Reshaping a minibinder against a bacterial SprT-like protein

The starting design is a 65-residue minibinder with two helices and two strands. It sits with its first strand paired alongside a strand of the target, a bacterial SprT-like domain-containing protein. All structures and outcomes here come from a computational model and, though plausible, have not been checked by experiment.

Target sequence: MNIKRILERITGCSISITYTDNRVNIISFTRKKGHISLRLQRIFMDAPLDVVQEIGQLLKNPGRKTPLINEYFKKNRWRIRKKARLTGRIEPVGRVYNLKRLFDRLNREYFSGQLDTIVTWGRRSPRRAVRKRTLGSYNAETRTIRINPILDSPGVPSYFIEYVLYHEMLHAYLGIKKDHRGRMRAHTPRFRELERRFRHYNKAVEWEKRLQSR

Starting design: SFKELKEKGRELYKKYQEDPSVFEELKKVFEELLKEYEKRGKDEDVEFSLIADPENGDLFAFIID

In silico complex, binder last:
């Protein structure tokens, strides 16, 4: 379903949609000169046609009643609570690096500003020495990127943080699909092609090799 | 005035986030704002929102800045 086109047809306006995770302000919009800027809670991405049509009528007449939207929200608000619980603590500003600033720049540069993922420093696991440490991860259910705080150090060059972050952004961009066992398929040929397009790919790979040889 | 109504709505919306008991007053302000918005040709720079009641999940339309 193409929600944007449906709403444009109903309203006669051009529409930009920003998906949000706001638990209180569920739908909001402004209208200027034939354009509507719509903020839409992410649970409405899966809404049935009748609910989407009611959103269109709301955009035309903000005072109208919204029984279908209300019913859909009540049936699906558990998804908002679950995502909040699974997402956990969000702390994008580190001691050395601001992940949000880096994310926004990479998003503009490589993804046309289209990614709407949460980015945060991860939690250290001090009592478990792990032989293999992941430097970053992407959780598709919560749309959250976590970066290992070991990288939040003046000794780590910014292009390496960016490489790790870009790698996880590719998971979000390509929409990792689950196999029949519910496992994510991560590294397709397309993924590898896009990974090598990162401006500092070679330097980042060389940096990683030197880090691991110690 | 429309400006005054918007400011009152903004204040009540902030209070509503901490204290749901102001909800009925917020609804009344929204009804007044909607009437004034419609009189002014619907091209005013306002943001319309559906806001969730934290207790029961009901959604209500409001104007906020």
């Amino acid at each position: 379903m193409n929600i944007k086109r449906i709403l444009e047809r109903i309203t006669g306006c051009s529409i930009s949609i920003t998906y949000t995770d706001n638990r209180v302000n569920i739908i909001s919009f402004t209208r200027k000169k034939g354009h509507i800027s719509l903020r839409l809670q992410r649970i409405f991405m899966d809404a049935p046609l009748d609910v989407v049509q009611e959103i269109g009528q709301l955009l035309k007449n903000p005072g109208r009643k919204t029984p279908l939207i209300n019913e859909y929200f009540k049936k699906n608000r558990w998804r908002i609570r679950k995502k909040a619980r699974l997402t956990g603590r969000i702390e994008p500003v580190g001691r050395v690096y601001n992940l949000k600033r880096l994310f926004d720049r990479l998003n503009r540069e490589y993804f046309s500003g289209q990614l709407d993922t949460i980015v945060t420093w991860g939690r250290r696991s001090p009592r478990r020495a792990v032989r293999k440490r992941t430097l970053g991860s992407y959780n598709a259910e919560t749309r959250t990127i976590r970066i290992n705080p070991i990288l939040d150090s003046p000794g780590v060059p910014s292009y390496f943080i960016e490489y790790v972050l870009y790698h996880e952004m590719l998971h979000a961009y390509l929409g990792i699909k689950k196999d029949h066992r519910g496992r994510m398929r991560a590294h397709t040929p397309r993924f590898r092609e896009l990974e090598r397009r990162f401006r500092h790919y070679n330097k980042a790979v060389e940096w990683e090799k030197r880090l691991q040889s110690r | 005035s429309f400006k005054e109504l918007k400011e009152k709505g903004r204040e009540l919306y902030k209070k509503y986030q901490e204290d749901p008991s102001v909800f009925e007053e917020l609804k009344k302000v929204f009804e007044e704002l909607l009437k004034e918005y419609e009189k002014r040709g619907k091209d005013e720079d306002v943001e319309f929102s559906l806001i969730a009641d934290p207790e029961n999940g009901d959604l209500f339309a409001f104007i906020i800045d």

Binder residues F48, L50 and A52 make backbone hydrogen bonds along the target from V24 to F29. Their side chains, with binder L59, meet a largely hydrophobic surface that includes target I26, I27, F29, L58 and F73. Binder D45 and D58 form salt bridges with target K32 and K74, respectively. Each design below modifies the running best, initially the starting design, and residues belong to the binder unless marked as the target's.

Design 1. What does L50F/A52I do in the first strand?

Result. Predicted binding is about the same, and neither substitution is kept. F50 retains the leucine's contacts and also reaches target F29 and P62. However, I52 loses the backbone hydrogen bond to target V24, and L59 leaves target F73, so gains and losses may cancel.

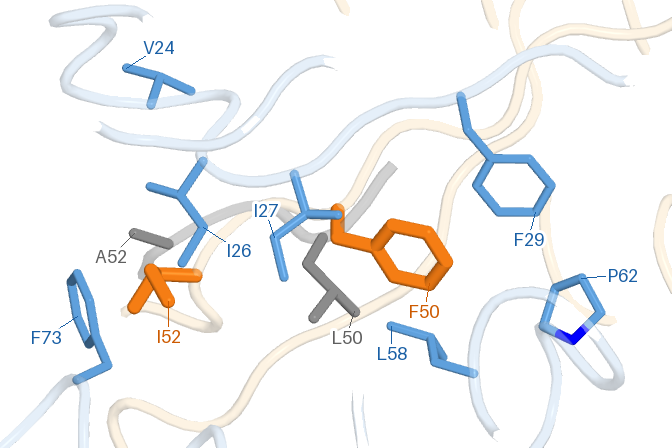
L50F/A52I, with old side chains in gray, new ones in orange, and target residues including I26, F29 and F73 in blue. Each close-up shows one of several predicted models, with close polar atoms joined by dashes; some don't hold up in repeat predictions, and the text doesn't count them.

Design 2. How does L34F/E44R/E47D/D58Q fare?

Result. It is predicted to bind worse, and cannot be placed reliably on the target. Shortening E47 may break its hydrogen bond to target S28, and neutral Q58 cannot form the salt bridge to target K74, but no substitution can be singled out.

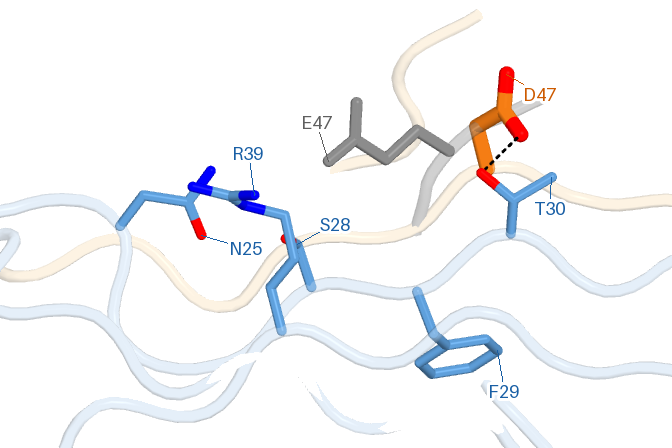
E47D beside target S28, F29 and T30.

Design 3. What follows from Y13I in the first helix?

Result. Worse binding is predicted, with no dependable bound arrangement. Y13 only grazes target V24 and N25, so its contacts explain little. The ring may help hold the helix in place.

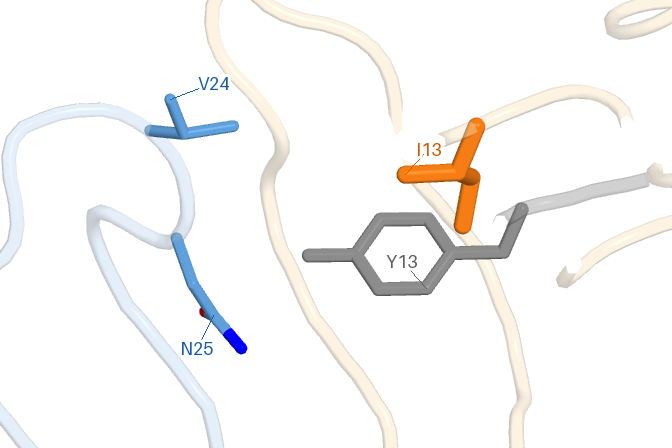
Y13I near target V24 and N25.

Design 4. Does reversing a charge in that helix, E7K, matter?

Result. The design is predicted to bind much as before and is set aside. Neither side chain makes lasting contact with the target.

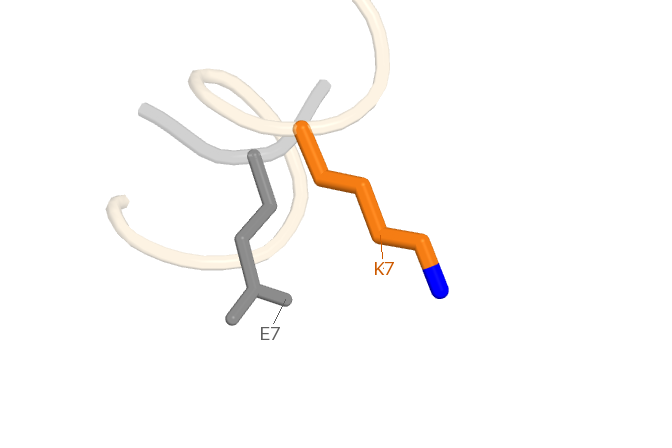
E7K, with no target residue close enough to show.

Design 5. What is the effect of Q17L/P54L?

Result. The pair is predicted to bind better and becomes the running best. Where Q17 made no stable contact, L17 rests against target V24, as Y13 now does too. In the loop, L54 brushes target R23 and V24 as well as target R77, which the proline already grazed. A hydrophobic cluster around the valine plausibly explains the gain, though the substitutions are not tested separately.

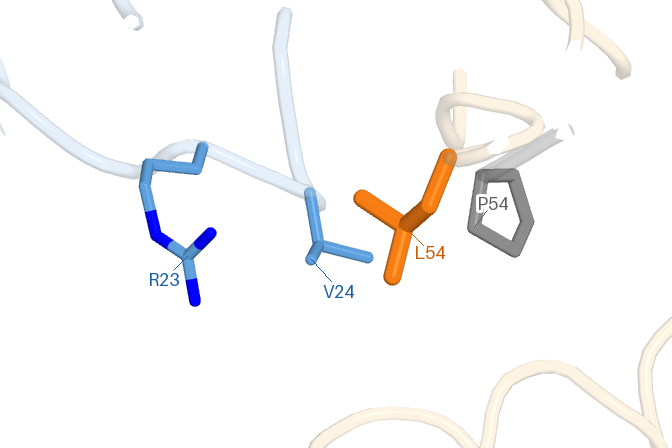
P54L beside target R23 and V24.

Design 6. What happens with Y13E/F48I?

Result. This design is predicted to bind worse, and its position on the target is uncertain. Y13 lay against target V24, and F48 against target F29 and P62. Putting a charge by the valine, removing the F48 ring, or both could be responsible.

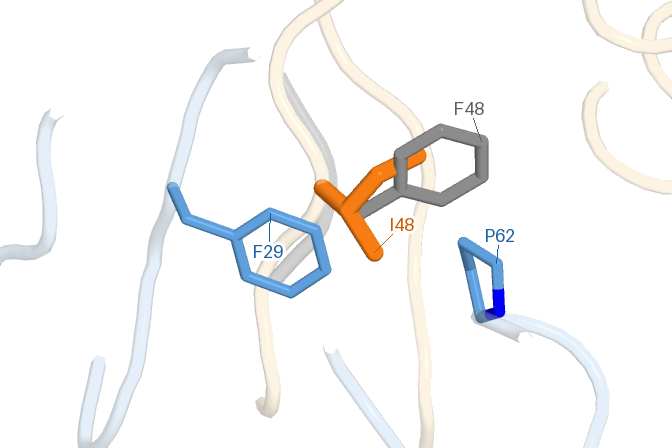
F48I with target F29 and P62.

Design 7. How does L34I/E38F in the second helix compare?

Result. Modelled binding hardly moves, so the pair is dropped. Position 34 has no firm target contact in either this design or the running best. F38 newly reaches target G63, without evident benefit here.

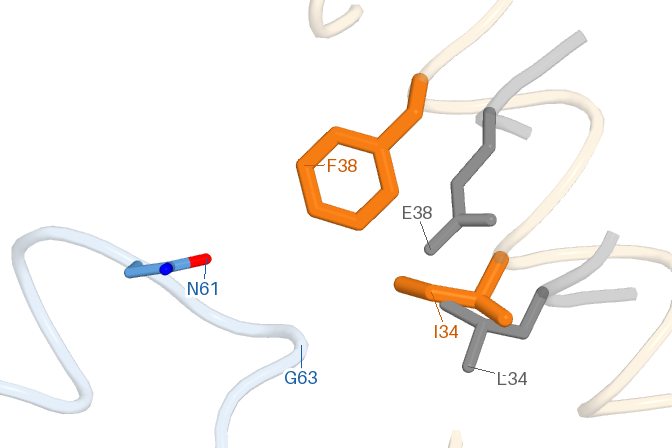
L34I/E38F near target N61 and G63.

Design 8. What does I51Y do in the first strand?

Result. It is predicted to bind far worse, with no convincing fit to the target. I51 sat against target N25. Tyrosine may be too long for that space, and it lacks the branch next to the backbone (beta-branching) that suits isoleucine to strands.

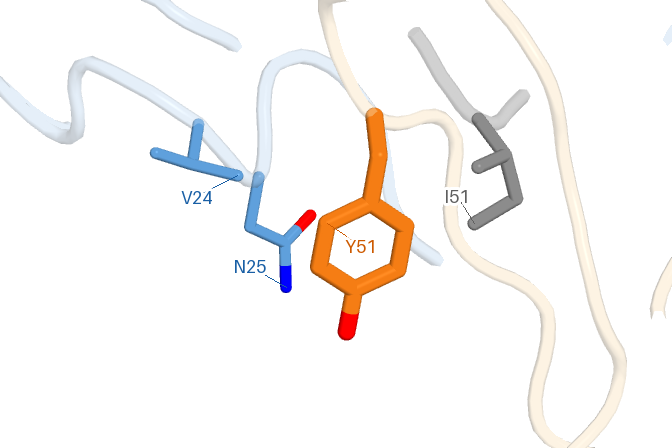
I51Y beside target V24 and N25.

Design 9. What comes of E38F/K42G/I51V/E55D?

Result. Better binding is predicted, and all four substitutions carry forward. F38 meets target G63, while the smaller V51 leaves target N25 and lightly touches target V24. G42 and D55 come just within reach of target R31 and R77, respectively, and L54 gains a backbone hydrogen bond to that same R77. The credit belongs to the set, particularly as E38F brought no gain alongside L34I.

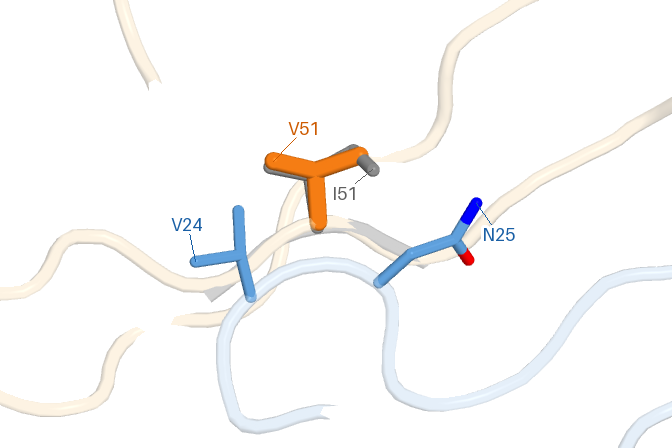
I51V beside target V24 and N25.

Design 10. Does I64L in the second strand change anything?

Result. Predicted binding stays level, and I64 remains. Both isomers only skim target N25.

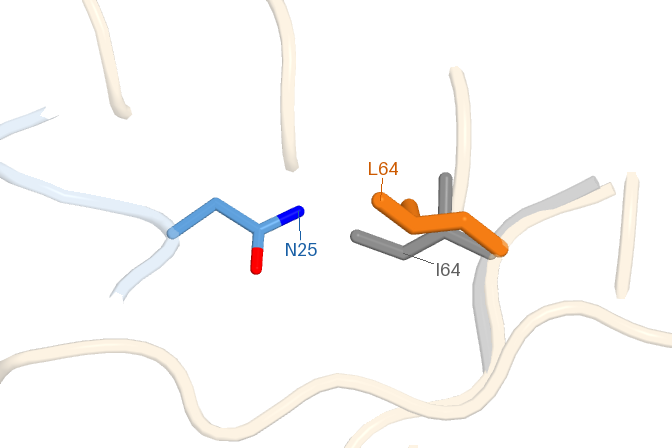
I64L near target N25.

Design 11. How does the first strand respond to A52L?

Result. The design is predicted to bind worse. L52 keeps the backbone bond and the contact with target F73, but trades target I26 for target V24 and R77. Meanwhile Y13 and L54 come away from target V24, and F38 from target G63. The extra bulk seems to shift the binder out of its seat.

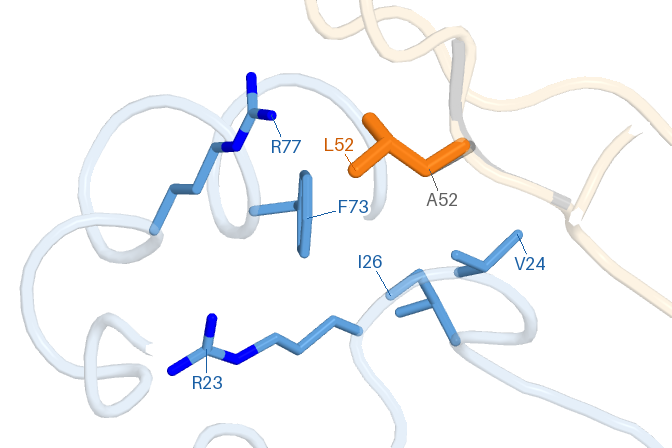
A52L among target V24, I26, F73 and R77, with the old binder overlaid on the new pose.

Design 12. What about Y16K/G42S/D45G/F48D?

Result. Binding is predicted to be far worse, and no reliable complex emerges. Charges replace the rings that covered target V24 (Y16) and target F29 and P62 (F48), while D45G removes a side chain that touched target K32. Burying charge on nonpolar surfaces is a likely cost, though the individual effects are unresolved.

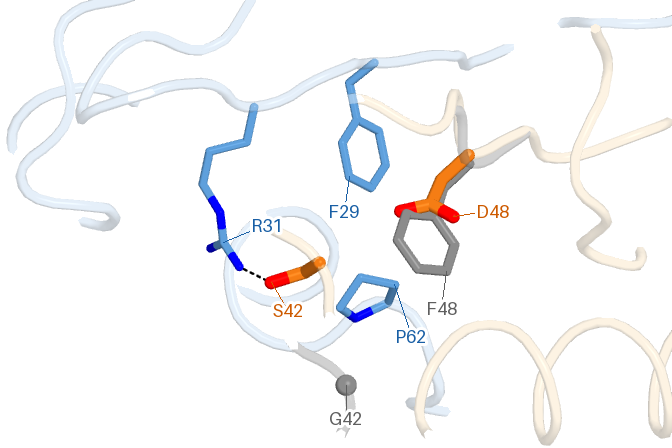
G42S/F48D with target F29, R31 and P62.

Design 13. What does F30Q do in the second helix?

Result. It is predicted to bind far better, making this the running best. Neither residue holds a contact with the target, so the interface does not explain the gain. An effect on how the binder's own helices settle is one possibility.

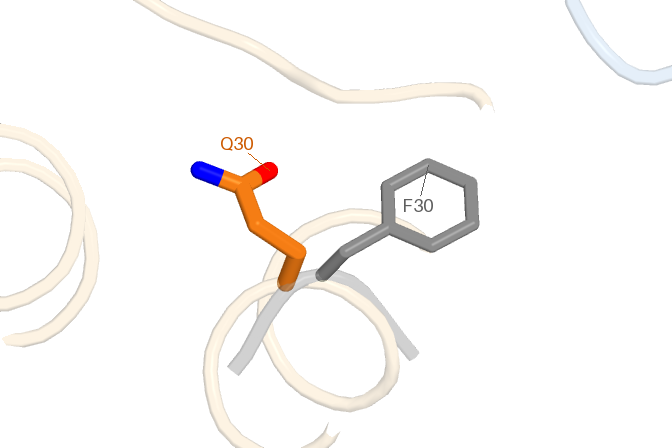
F30Q, with no target residue near enough to draw.

Design 14. How does L50P fare?

Result. Far worse binding is predicted, without a trustworthy placement. L50 made backbone hydrogen bonds to target I26 and I27 and nestled against target I27 and L58. Proline has no backbone NH to donate and distorts strands, so it probably breaks the pairing.

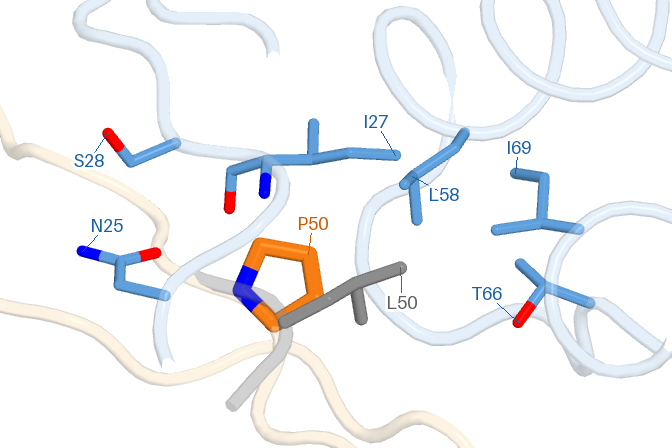
L50P with target I27, S28 and L58.

Design 15. What follows from N56Y in the loop between the strands?

Result. The design is predicted to bind about equally well and is not kept. N56 grazed target K74 and R77, whereas Y56 lies against target R123, T134 and N148. Reaching this other patch brings no apparent advantage.

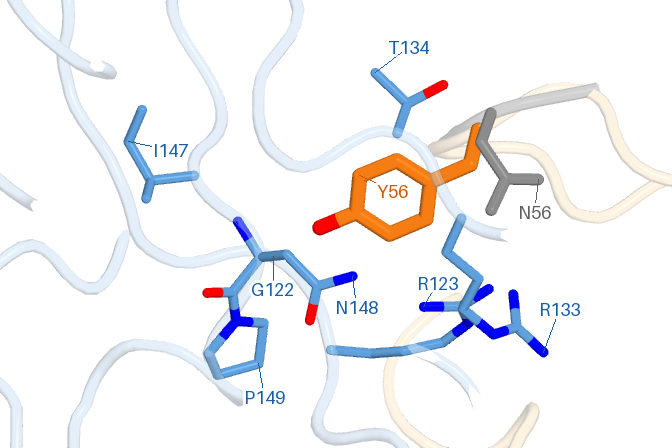
N56Y near target R123, T134 and N148, with the old binder overlaid on the new pose.

Design 16. What is the effect of V51L?

Result. It is predicted to bind far worse. V51 rested on target V24, but L51 turns to target N25, and Y13 also loses target V24. Since isoleucine worked here while leucine and tyrosine do poorly, beta-branching seems to matter more than size alone.

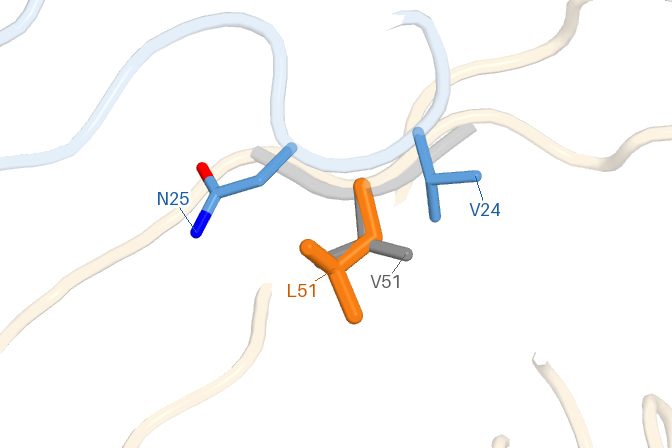
V51L beside target V24 and N25.

Design 17. How does L54M compare?

Result. Predicted binding is essentially unchanged, and L54 stays. Methionine preserves both the contact with target V24 and the backbone hydrogen bond to target R77, although V51 slips off target V24.

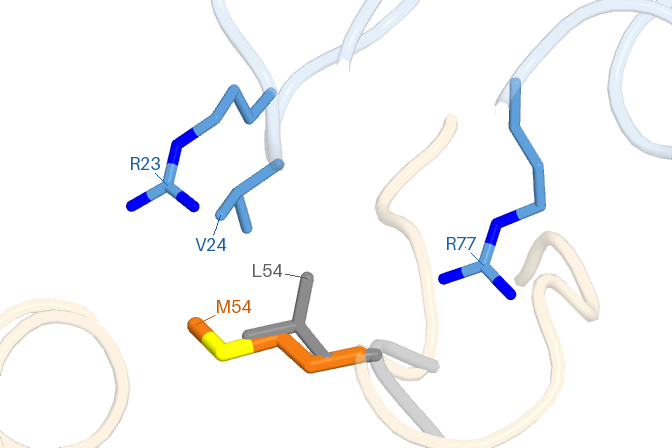
L54M with target R23, V24 and R77.

The overall best is design 13, which carries Q17L/F30Q/E38F/K42G/I51V/P54L/E55D and is predicted to bind far better than the starting design.

Final design: SFKELKEKGRELYKKYLEDPSVFEELKKVQEELLKEYFKRGGDEDVEFSLVADLDNGDLFAFIID

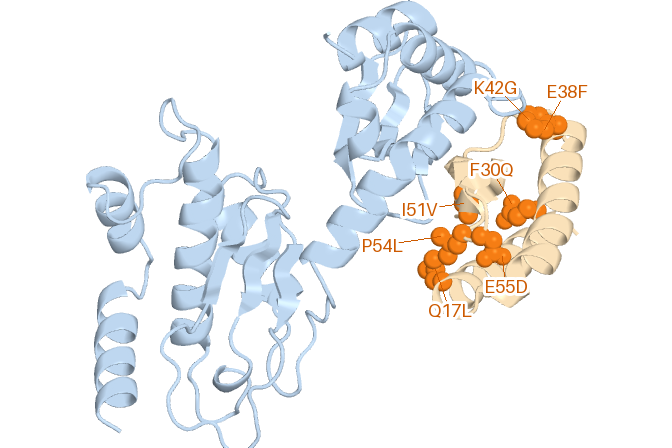
The final complex, with the target in pale blue, the binder in pale orange, and side chains that differ from the start as orange spheres.

For this target, the predictions favor an intact binder strand from positions 48 to 52, paired with the target's backbone. They favor phenylalanine at 48 against target F29 and P62, a sizeable hydrophobic residue at 50, a beta-branched one at 51, and alanine at 52, although isoleucine is tolerated there alongside L50F. Around this core, E47 and S49 hydrogen-bond to target S28 and N25, D58 pairs with target K74, and L59 covers target I26, I69 and F73.

The predictions also favor surrounding target V24 with aromatic and aliphatic side chains: Y13, Y16, L17, V51, and leucine or methionine at 54. Away from the interface, they prefer glutamine to phenylalanine at 30. They argue against proline at 50, leucine or tyrosine at 51, leucine at 52 and loss of the ring at 13, and, less certainly, against charges where the binder's aromatic rings meet the target's nonpolar surface.